User: The target is a PfkB family carbohydrate kinase from Bacilli.

Target sequence: MYTCTLNLAIDLFIETDSLKPFVVNRTKDDDIQANGKGVNVSLVLKMLGICNTALGFKAGFTGQYIEDFLKEKEISSDFIEVPGLTRINVFTQVNDAQEEFKLVNKGPVIPNESIHQFLKQIEQLKAGDFLCVSGSLPRGISQDILVEIARRCYNQKVSLVIDSSCQE

Starting minibinder sequence: SPEFAERMRDALDSPLLDDLDDDLRFVVRAVLYAMAGLDPDEYIRRYKENGGERSFIYVYVPPQ

In silico complex, binder last:
């Protein structure tokens, strides 16, 4: 069983009582969590006693944090390293206004070489394997990647679940 | 294997799934249906009929 997060993320959660423009705001609390929808699928599968391997693109120290987090949970990973920095999304709760601000960043640009490496990795999956692809696409990857993944799963007799906002 | 498929069917009954947010639970259940040899398209259809909101999901399961 394999999960794939093409655009990994760290989520930075911030709690503050107020958020005012043009001044220094001092927060009440903060927390960092490894994320990406396929990573969350991997965590649930592990909790259900289902062995799985997480795939995707990692970049910089934030990408390494996610890999180390999965290792601590005894979840295998085989991320492809790319230049840049795995994105940090920022979620701010403003208590006084009862408002939430969600800042979703773009993440690293995936080079063509890394895309080809990823597709070769998919070609090595075996008949009877399962692949779940979840989440948004990173920069450098078009929706055509989903067709290319599906074609390979079809050829390899791999079961595929794609969780996307696009129709295929 | 029949044993693997039965384990996946048992996982569908896990109360752990009830604690997930709707979006994550939907994807995990679709995956479990596929691994259990059940029809994930039937699950997706039933979820939508019961008022579930969902982004696009695509499922391919090789023929036996």
């Amino acid at each position: 069983m394999y999960t794939c997060t093409l655009n990994l993320a760290i989520d930075l959660f911030i709690e503050t009582d107020s958020l005012k423009p043009f001044v220094v705001n001092r927060t009440k609390d903060d927390d960092i969590q490894a994320n990406g929808k396929g990573v969350n699928v991997s965590l649930v599968l592990k909790m259900l006693g289902i062995c799985n391997t997480a795939l995707g693109f990692k970049a910089g120290f934030t990408g390494q944090y996610i890999e180390d987090f999965l290792k601590e949970k005894e979840i295998s990973s085989d991320f492809i390293e790319v230049p840049g920095l795995t994105r940090i999304n920022v979620f701010t709760q403003v208590n006084d206004a009862q408002e939430e601000f969600k800042l979703v960043n773009k993440g690293p640009v995936i080079p063509n070489e890394s895309i080809h490496q990823f597709l070769k990795q998919i070609e090595q999956l075996k008949a009877g394997d399962f692949l779940c692809v979840s989440g948004s696409l990173p920069r450098g990857i078009s929706q055509d990647i989903l067709v290319e993944i599906a074609r390979r799963c079809y050829n390899q007799k791999v079961s595929l679940v794609i969780d996307s906002s696009c129709q295929e | 294997s029949p044993e693997f498929a039965e384990r996946m069917r048992d996982a569908l009954d896990s109360p752990l799934l009830d604690d997930l947010d709707d979006d994550l639970r939907f994807v995990v259940r679709a995956v479990l249906y596929a691994m259990a040899g059940l029809d994930p398209d039937e699950y997706i259809r039933r979820y939508k009929e019961n008022g579930g909101e969902r982004s696009f999901i695509y499922v391919y399961v090789p023929p036996q």

All structures and binding effects here are predicted, not measured.

What does L20F/F56Y/Y58F do to the binder?

Reply: The binder's loop residue L20 touches target V44, while on its strand F56 lies along target residues S165 to E168 and Y58 meets target L160 and I162. This mutant is a poorer predicted binder than its parent, the starting design. F20 adds target M47, Y56 loses target E168 and F58 keeps the same partners, leaving no clear cause.

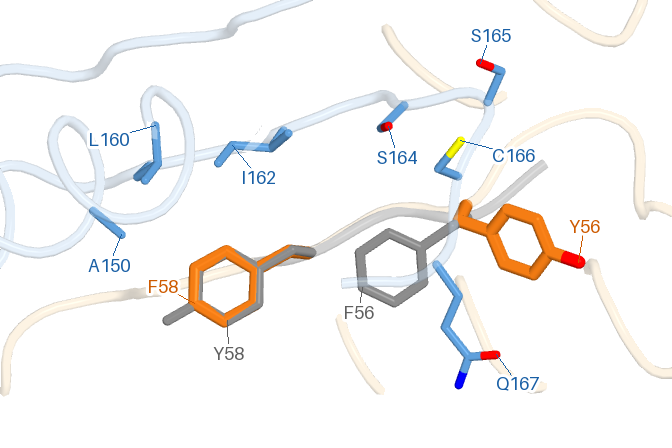
F56Y/Y58F near target L160, I162 and S164 to Q167, with old side chains gray, new ones orange and target residues blue. In every panel, a dashed line is a polar contact in that particular model; the text follows the consensus of the predictions, so the two can differ.

User: What about A34S/S55G/Y58W?

Reply: A34, in the binder's third helix, touches target F130, loop residue S55 hydrogen-bonds to target D163, and Y58 meets target L160 and I162. Predicted binding is about the same. W58 also reaches target A150, but S34 makes little contact and G55 loses the bond, so gains and losses may cancel.

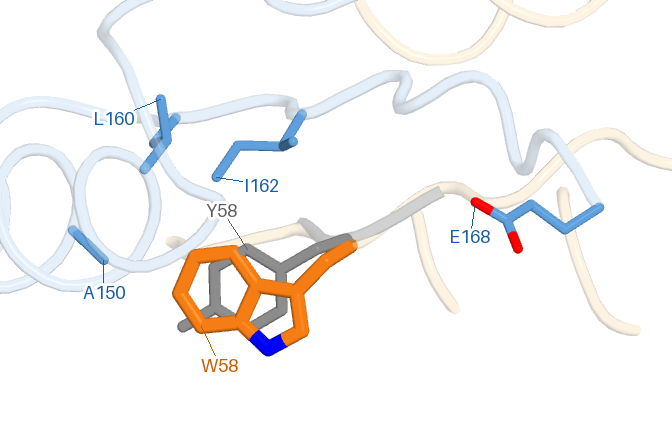
Y58W beside target A150, L160 and I162.

User: And L20D/M35V/F56D?

Reply: L20 touches target V44, M35 in the third helix meets target M1 and F130, and F56 makes a backbone hydrogen bond with target S164. These replacements are expected to hurt greatly. Both aspartates lose the old packing, the backbone bond goes, and V35 keeps only target F130. Putting charges in place of hydrophobic contacts probably contributes.

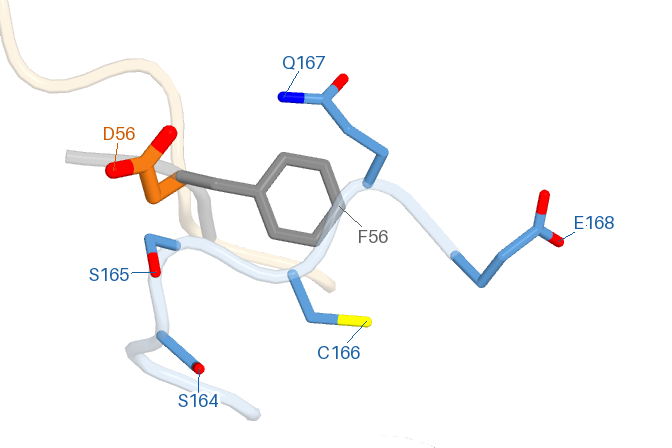
F56D beside target S164 to E168.

User: How does M35L/F56N/I57V fare?

Reply: M35 meets target M1 and F130, F56 lines target S165 to E168, and its strand neighbor I57 touches target V161. The mutant is a comparable predicted binder. L35 keeps target F130 and V57 shifts to target D163. N56 loses the ring's packing but retains the backbone bond to target S164, suggesting that strand pairing matters more than the ring.

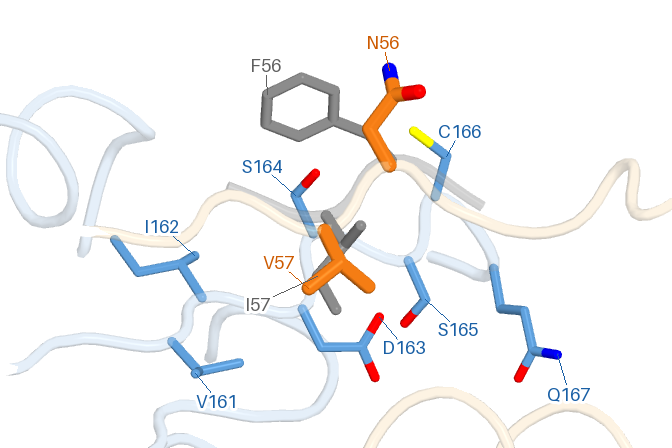
F56N/I57V along target V161 to Q167.

User: What happens with F4L/L24V/P62T?

Reply: F4 in the first helix grazes target F130, L24 in the third sits against target N40, V41 and V44, and loop residue P62 rests on target K157 to S159. The set is expected to hurt. L4 has no lasting contact, T62 gains hydrogen bonds to target S159, and V24 keeps only target N40. Valine may be too short for that site.

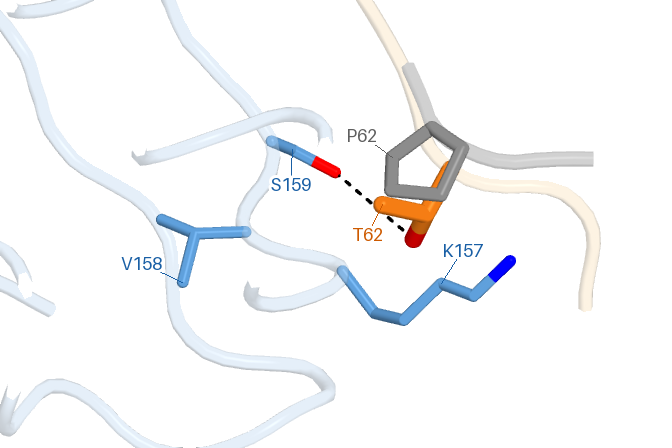
P62T beside target K157, V158 and S159.

User: And D23W/A34W/P62E?

Reply: D23 in the third helix forms a salt bridge with target K37, A34 touches target F130, and P62 rests on target K157 to S159. This is a far poorer predicted binder. Both tryptophans find packing, but the salt bridge goes and E62 disengages. The binder's strand also loses its bond to target S164 and the packing of binder Y58, perhaps because the added bulk displaces it.

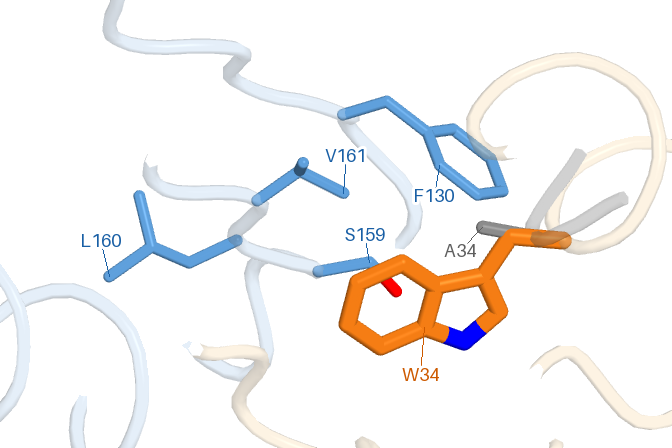
A34W beside target F130 and S159 to V161.

User: What does S14L/V28D/V59L do?

Reply: Loop residue S14 brushes target L48, V28 in the third helix meets target V41 and V44, and strand residue V59 touches target V161. The combination is expected to hurt badly. No reliable bound arrangement emerges, so new contacts are unknown. Burying the charge of D28 against two valines is a plausible cause.

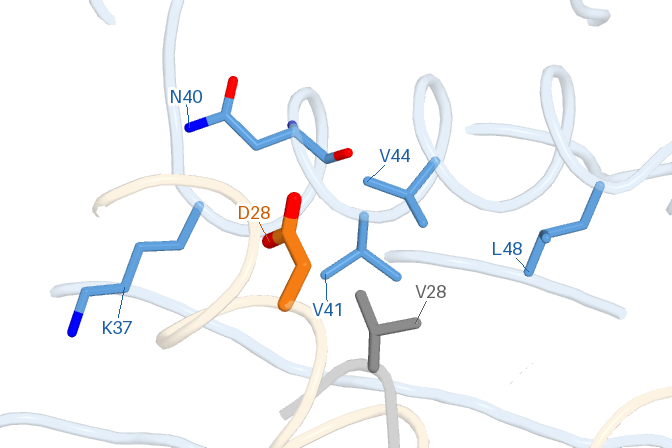
V28D with target V41, V44 and L48.

User: How about R7K/L20V/V28L?

Reply: R7 in the first helix hydrogen-bonds to the backbone of target G49, L20 touches target V44, and V28 meets target V41 and V44. Predicted binding hardly moves. K7 loses the bond and V20 only grazes target V44, while L28 adds target L45. The patch seems to tolerate a larger hydrophobic side chain.

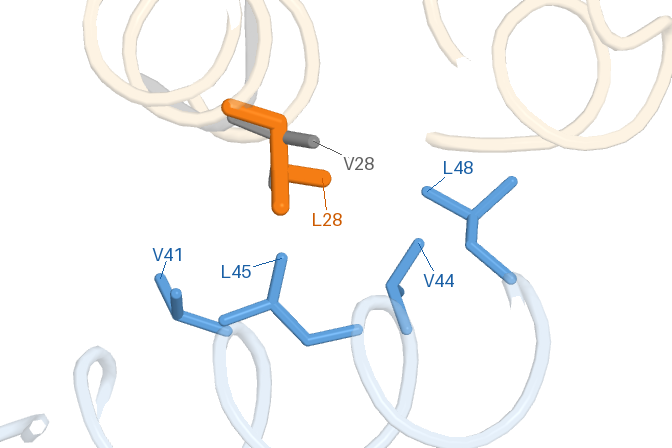
V28L among target V41, V44, L45 and L48.

User: And V31I/Y60E/P62A?

Reply: V31 in the third helix contacts target M1, C132 and V161, strand residue Y60 touches target C153, Y154 and V158, and P62 rests on target K157 to S159. The expected effect is neutral. I31 keeps the same partners. E60 loses the packing but retains a backbone bond to target L160, and A62 gains one to target S159, which may compensate.

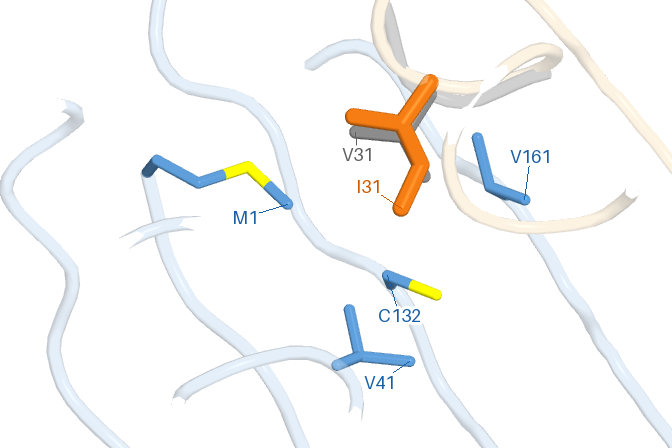
V31I among target M1, C132 and V161.

User: What about V28I/L32M/I57F?

Reply: V28 meets target V41 and V44, L32 one turn along skims target L45, L48 and I50, and I57 touches target V161. The mutant is a poorer predicted binder. Each new side chain gains packing, yet binder A11 loses target L48 and binder L24 loses target V44. Extra bulk may shift the helices.

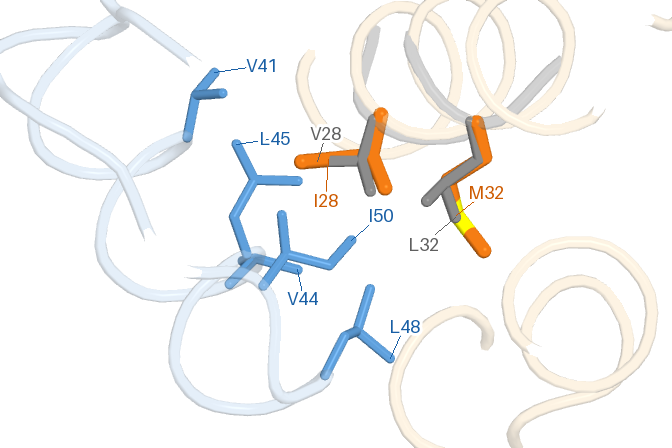
V28I/L32M near target V41, V44, L45 and L48.

User: How does S14D/A34V/F56H fare?

Reply: S14 brushes target L48, A34 touches target F130, and F56 lines target S165 to E168. This is a better predicted binder and becomes the parent. D14 settles against target L48, V34 reaches target F130 and V161, and H56 keeps the backbone bond to target S164. Binder F4 also closes onto target F130. Fuller coverage of that hydrophobic patch may explain the gain, though no replacement is tested alone.

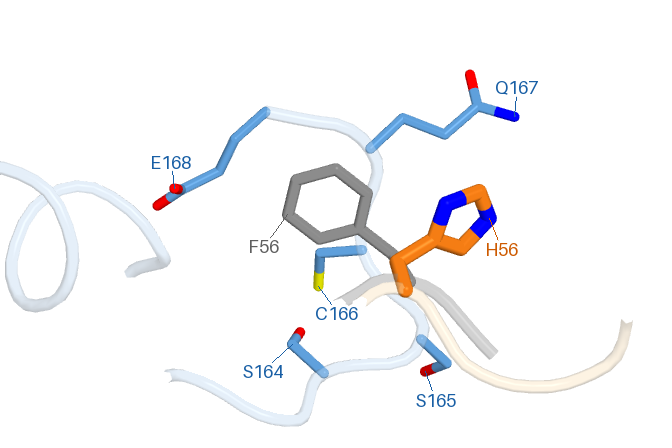
F56H beside target S164 to E168.

User: And Y33M/Y58E/Y60F?

Reply: Y33 in the third helix has no stable target contact, Y58 meets target L160 and I162, and Y60 touches target C153, Y154 and V158. Together the replacements are expected to help, and all are carried forward. M33 stays off the target, E58 keeps only its backbone bond to target I162, and F60 now covers target L160 and I162. Without the hydroxyl, its ring may suit the hydrophobic spot that binder Y58 vacates.

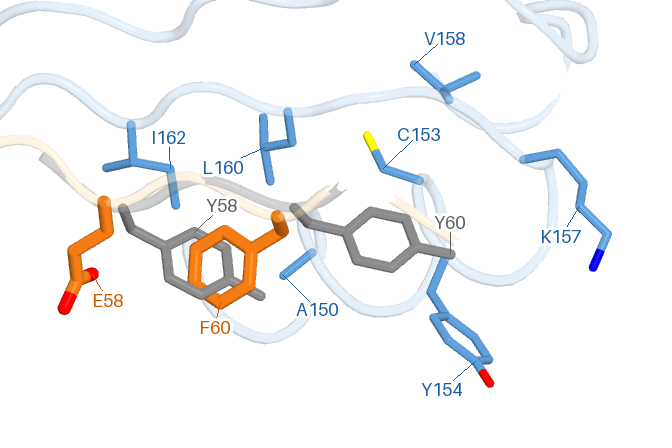
Y58E/Y60F near target Y154, L160 and I162.

User: What does A11F/V27I/M35L do?

Reply: A11 in the first helix skims target L48, V27 in the third touches target K37 and D163, and M35 meets target M1 and F130. The result is a poorer predicted binder. F11 gains target L48 and I50, and I27 reaches target V41 and C132. However, binder F4 and R7 lose their contacts, so the added bulk may dislodge the first helix.

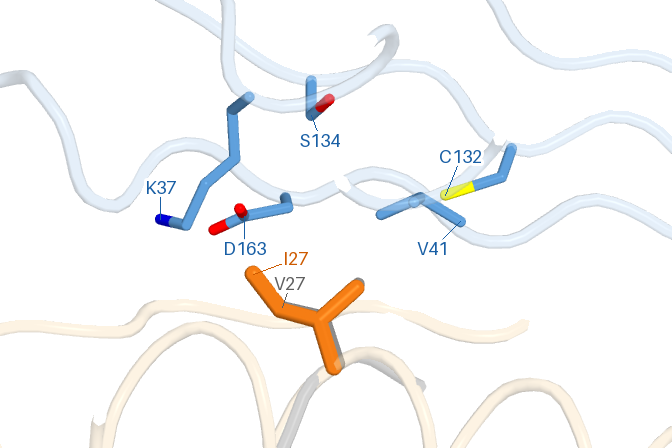
V27I among target K37, V41, C132 and D163.

User: How about F4P/R7L/D23T?

Reply: F4 touches target F130, R7 bonds to target G49, and D23 only grazes target K37 in this parent. Predicted binding is essentially unchanged. P4 and L7 lose contact, T23 remains marginal, and binder S55 gains a bond to target D163. The start of the first helix appears to contribute little.

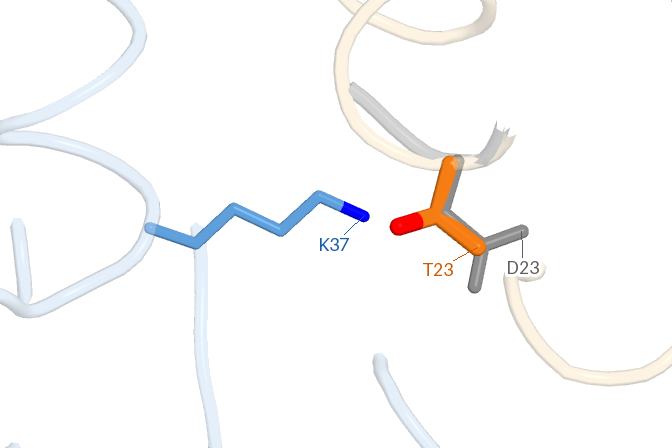
D23T beside target K37.

User: And L16I/E53L/V61K?

Reply: L16 in the second helix meets target M47 and L48, while loop residues E53 and V61 brush target C166 and S159, respectively. The set is expected to neither help nor hurt. I16 keeps target M47, and L53 and K61 have no lasting contacts. The lost contacts are probably peripheral.

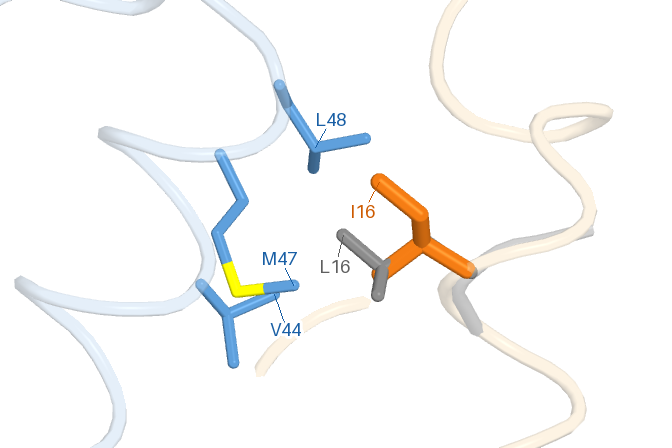
L16I near target V44, M47 and L48.

User: What happens with D23E/A30T/S55Q?

Reply: D23 grazes target K37, A30 in the third helix has no stable target contact, and S55 hydrogen-bonds to target K37. The mutant is a better predicted binder and becomes the parent. E23 forms a salt bridge with target K37, Q55 bonds to target D163, and T30 brushes target V161. The longer polar side chains may reach the two charges more easily.

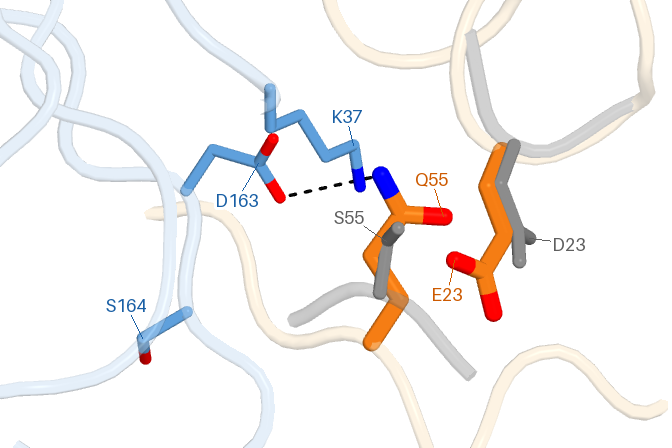
D23E/S55Q near target K37, D163 and S164.

User: What about F4Y/V31P/F60T?

Reply: F4 touches target F130, V31 contacts target M1, C132 and V161, and F60 covers target L160 and I162. These replacements are expected to hurt. Y4 disengages, P31 trades target C132 and V161 for target F130, and T60 keeps only its backbone bond. Proline probably distorts the helix, and threonine may be too small to replace the ring.

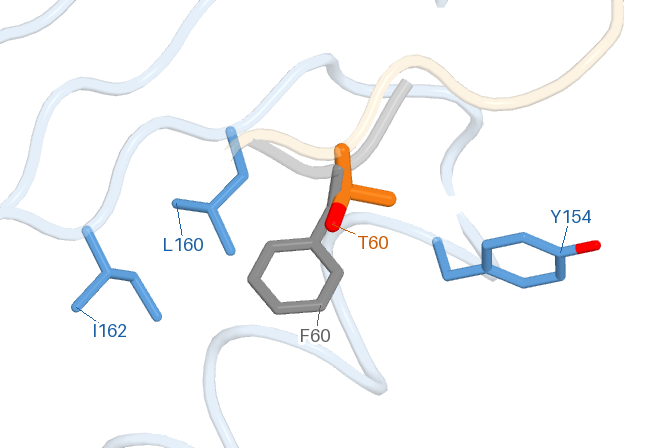
F60T near target Y154, L160 and I162.

User: And F4M/E23M/L24F?

Reply: F4 touches target F130, E23 pairs with target K37, and L24 sits against target N40, V41 and V44. This mutant is a poorer predicted binder. M4 loses contact, M23 cannot form the salt bridge, and F24 meets target K37 and N40 but neither valine. Losing both the charge pair and leucine's fit is a likely explanation.

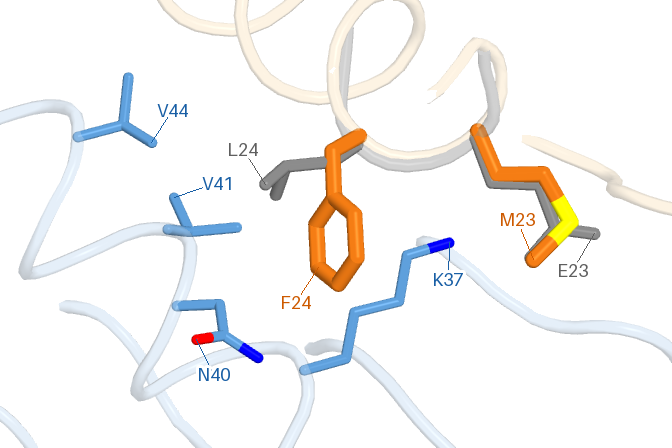
E23M/L24F near target K37, N40, V41 and V44.

User: How does M8G/M35R/V61A fare?

Reply: M8 in the first helix touches target I50, M35 meets target M1, I50 and F130, and V61 brushes target S159. The combination is expected to hurt. G8 and A61 make no stable contact, and R35 loses target M1. Glycine may loosen the helix, while arginine brings charge to a hydrophobic patch.

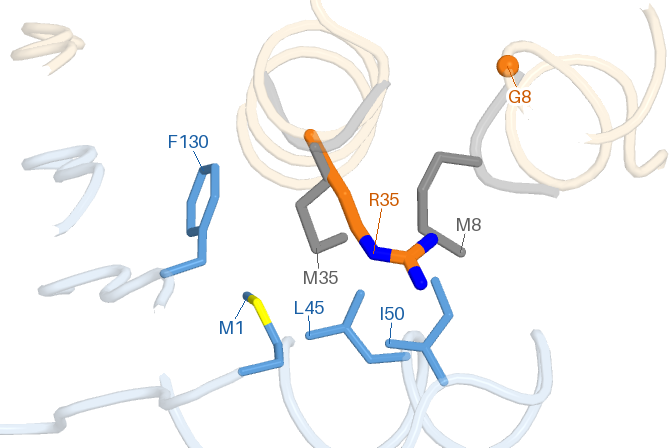
M8G/M35R near target M1, I50 and F130.

User: Which design is best overall, and what does this target want?

Reply: The best carries S14D/D23E/A30T/Y33M/A34V/S55Q/F56H/Y58E/Y60F and is a far better predicted binder than the start.

Final sequence: SPEFAERMRDALDDPLLDDLDDELRFVVRTVLMVMAGLDPDEYIRRYKENGGERQHIEVFVPPQ

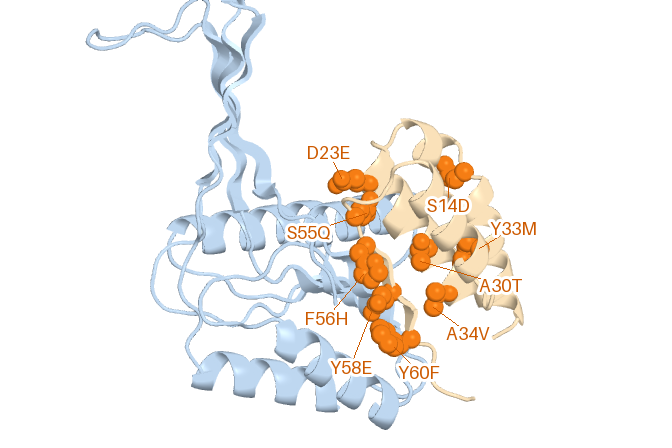
The final complex, with the target pale blue, the binder pale orange and side chains that differ from the start as orange spheres.

The predictions favor a hydrophobic helix face alongside a strand that pairs with the target's own. Because replacements come in groups, preferences at single positions are inferences.

On the third helix, they favor leucine at binder position 24 and a modest aliphatic residue at 28, against target V41 and V44. Binder V31, V34 and M35 cover the patch formed by target M1, F130, C132 and V161. Nearby, binder M8, L16 and L20 extend the hydrophobic contact to target I50, L48, M47 and V44.

On the strand, binder positions 56, 58 and 60 make backbone bonds to target S164, I162 and L160. Polar side chains are accepted at 56 and 58, with phenylalanine at 60 supplying the packing. Glutamate at binder position 23 and glutamine at 55 are favored as partners for target K37 and D163.

The predictions disfavor mutants that put charge on the hydrophobic face at 28 or 35, proline or glycine at helical contacts such as 31 and 8, or so much bulk that existing contacts and strand pairing are lost.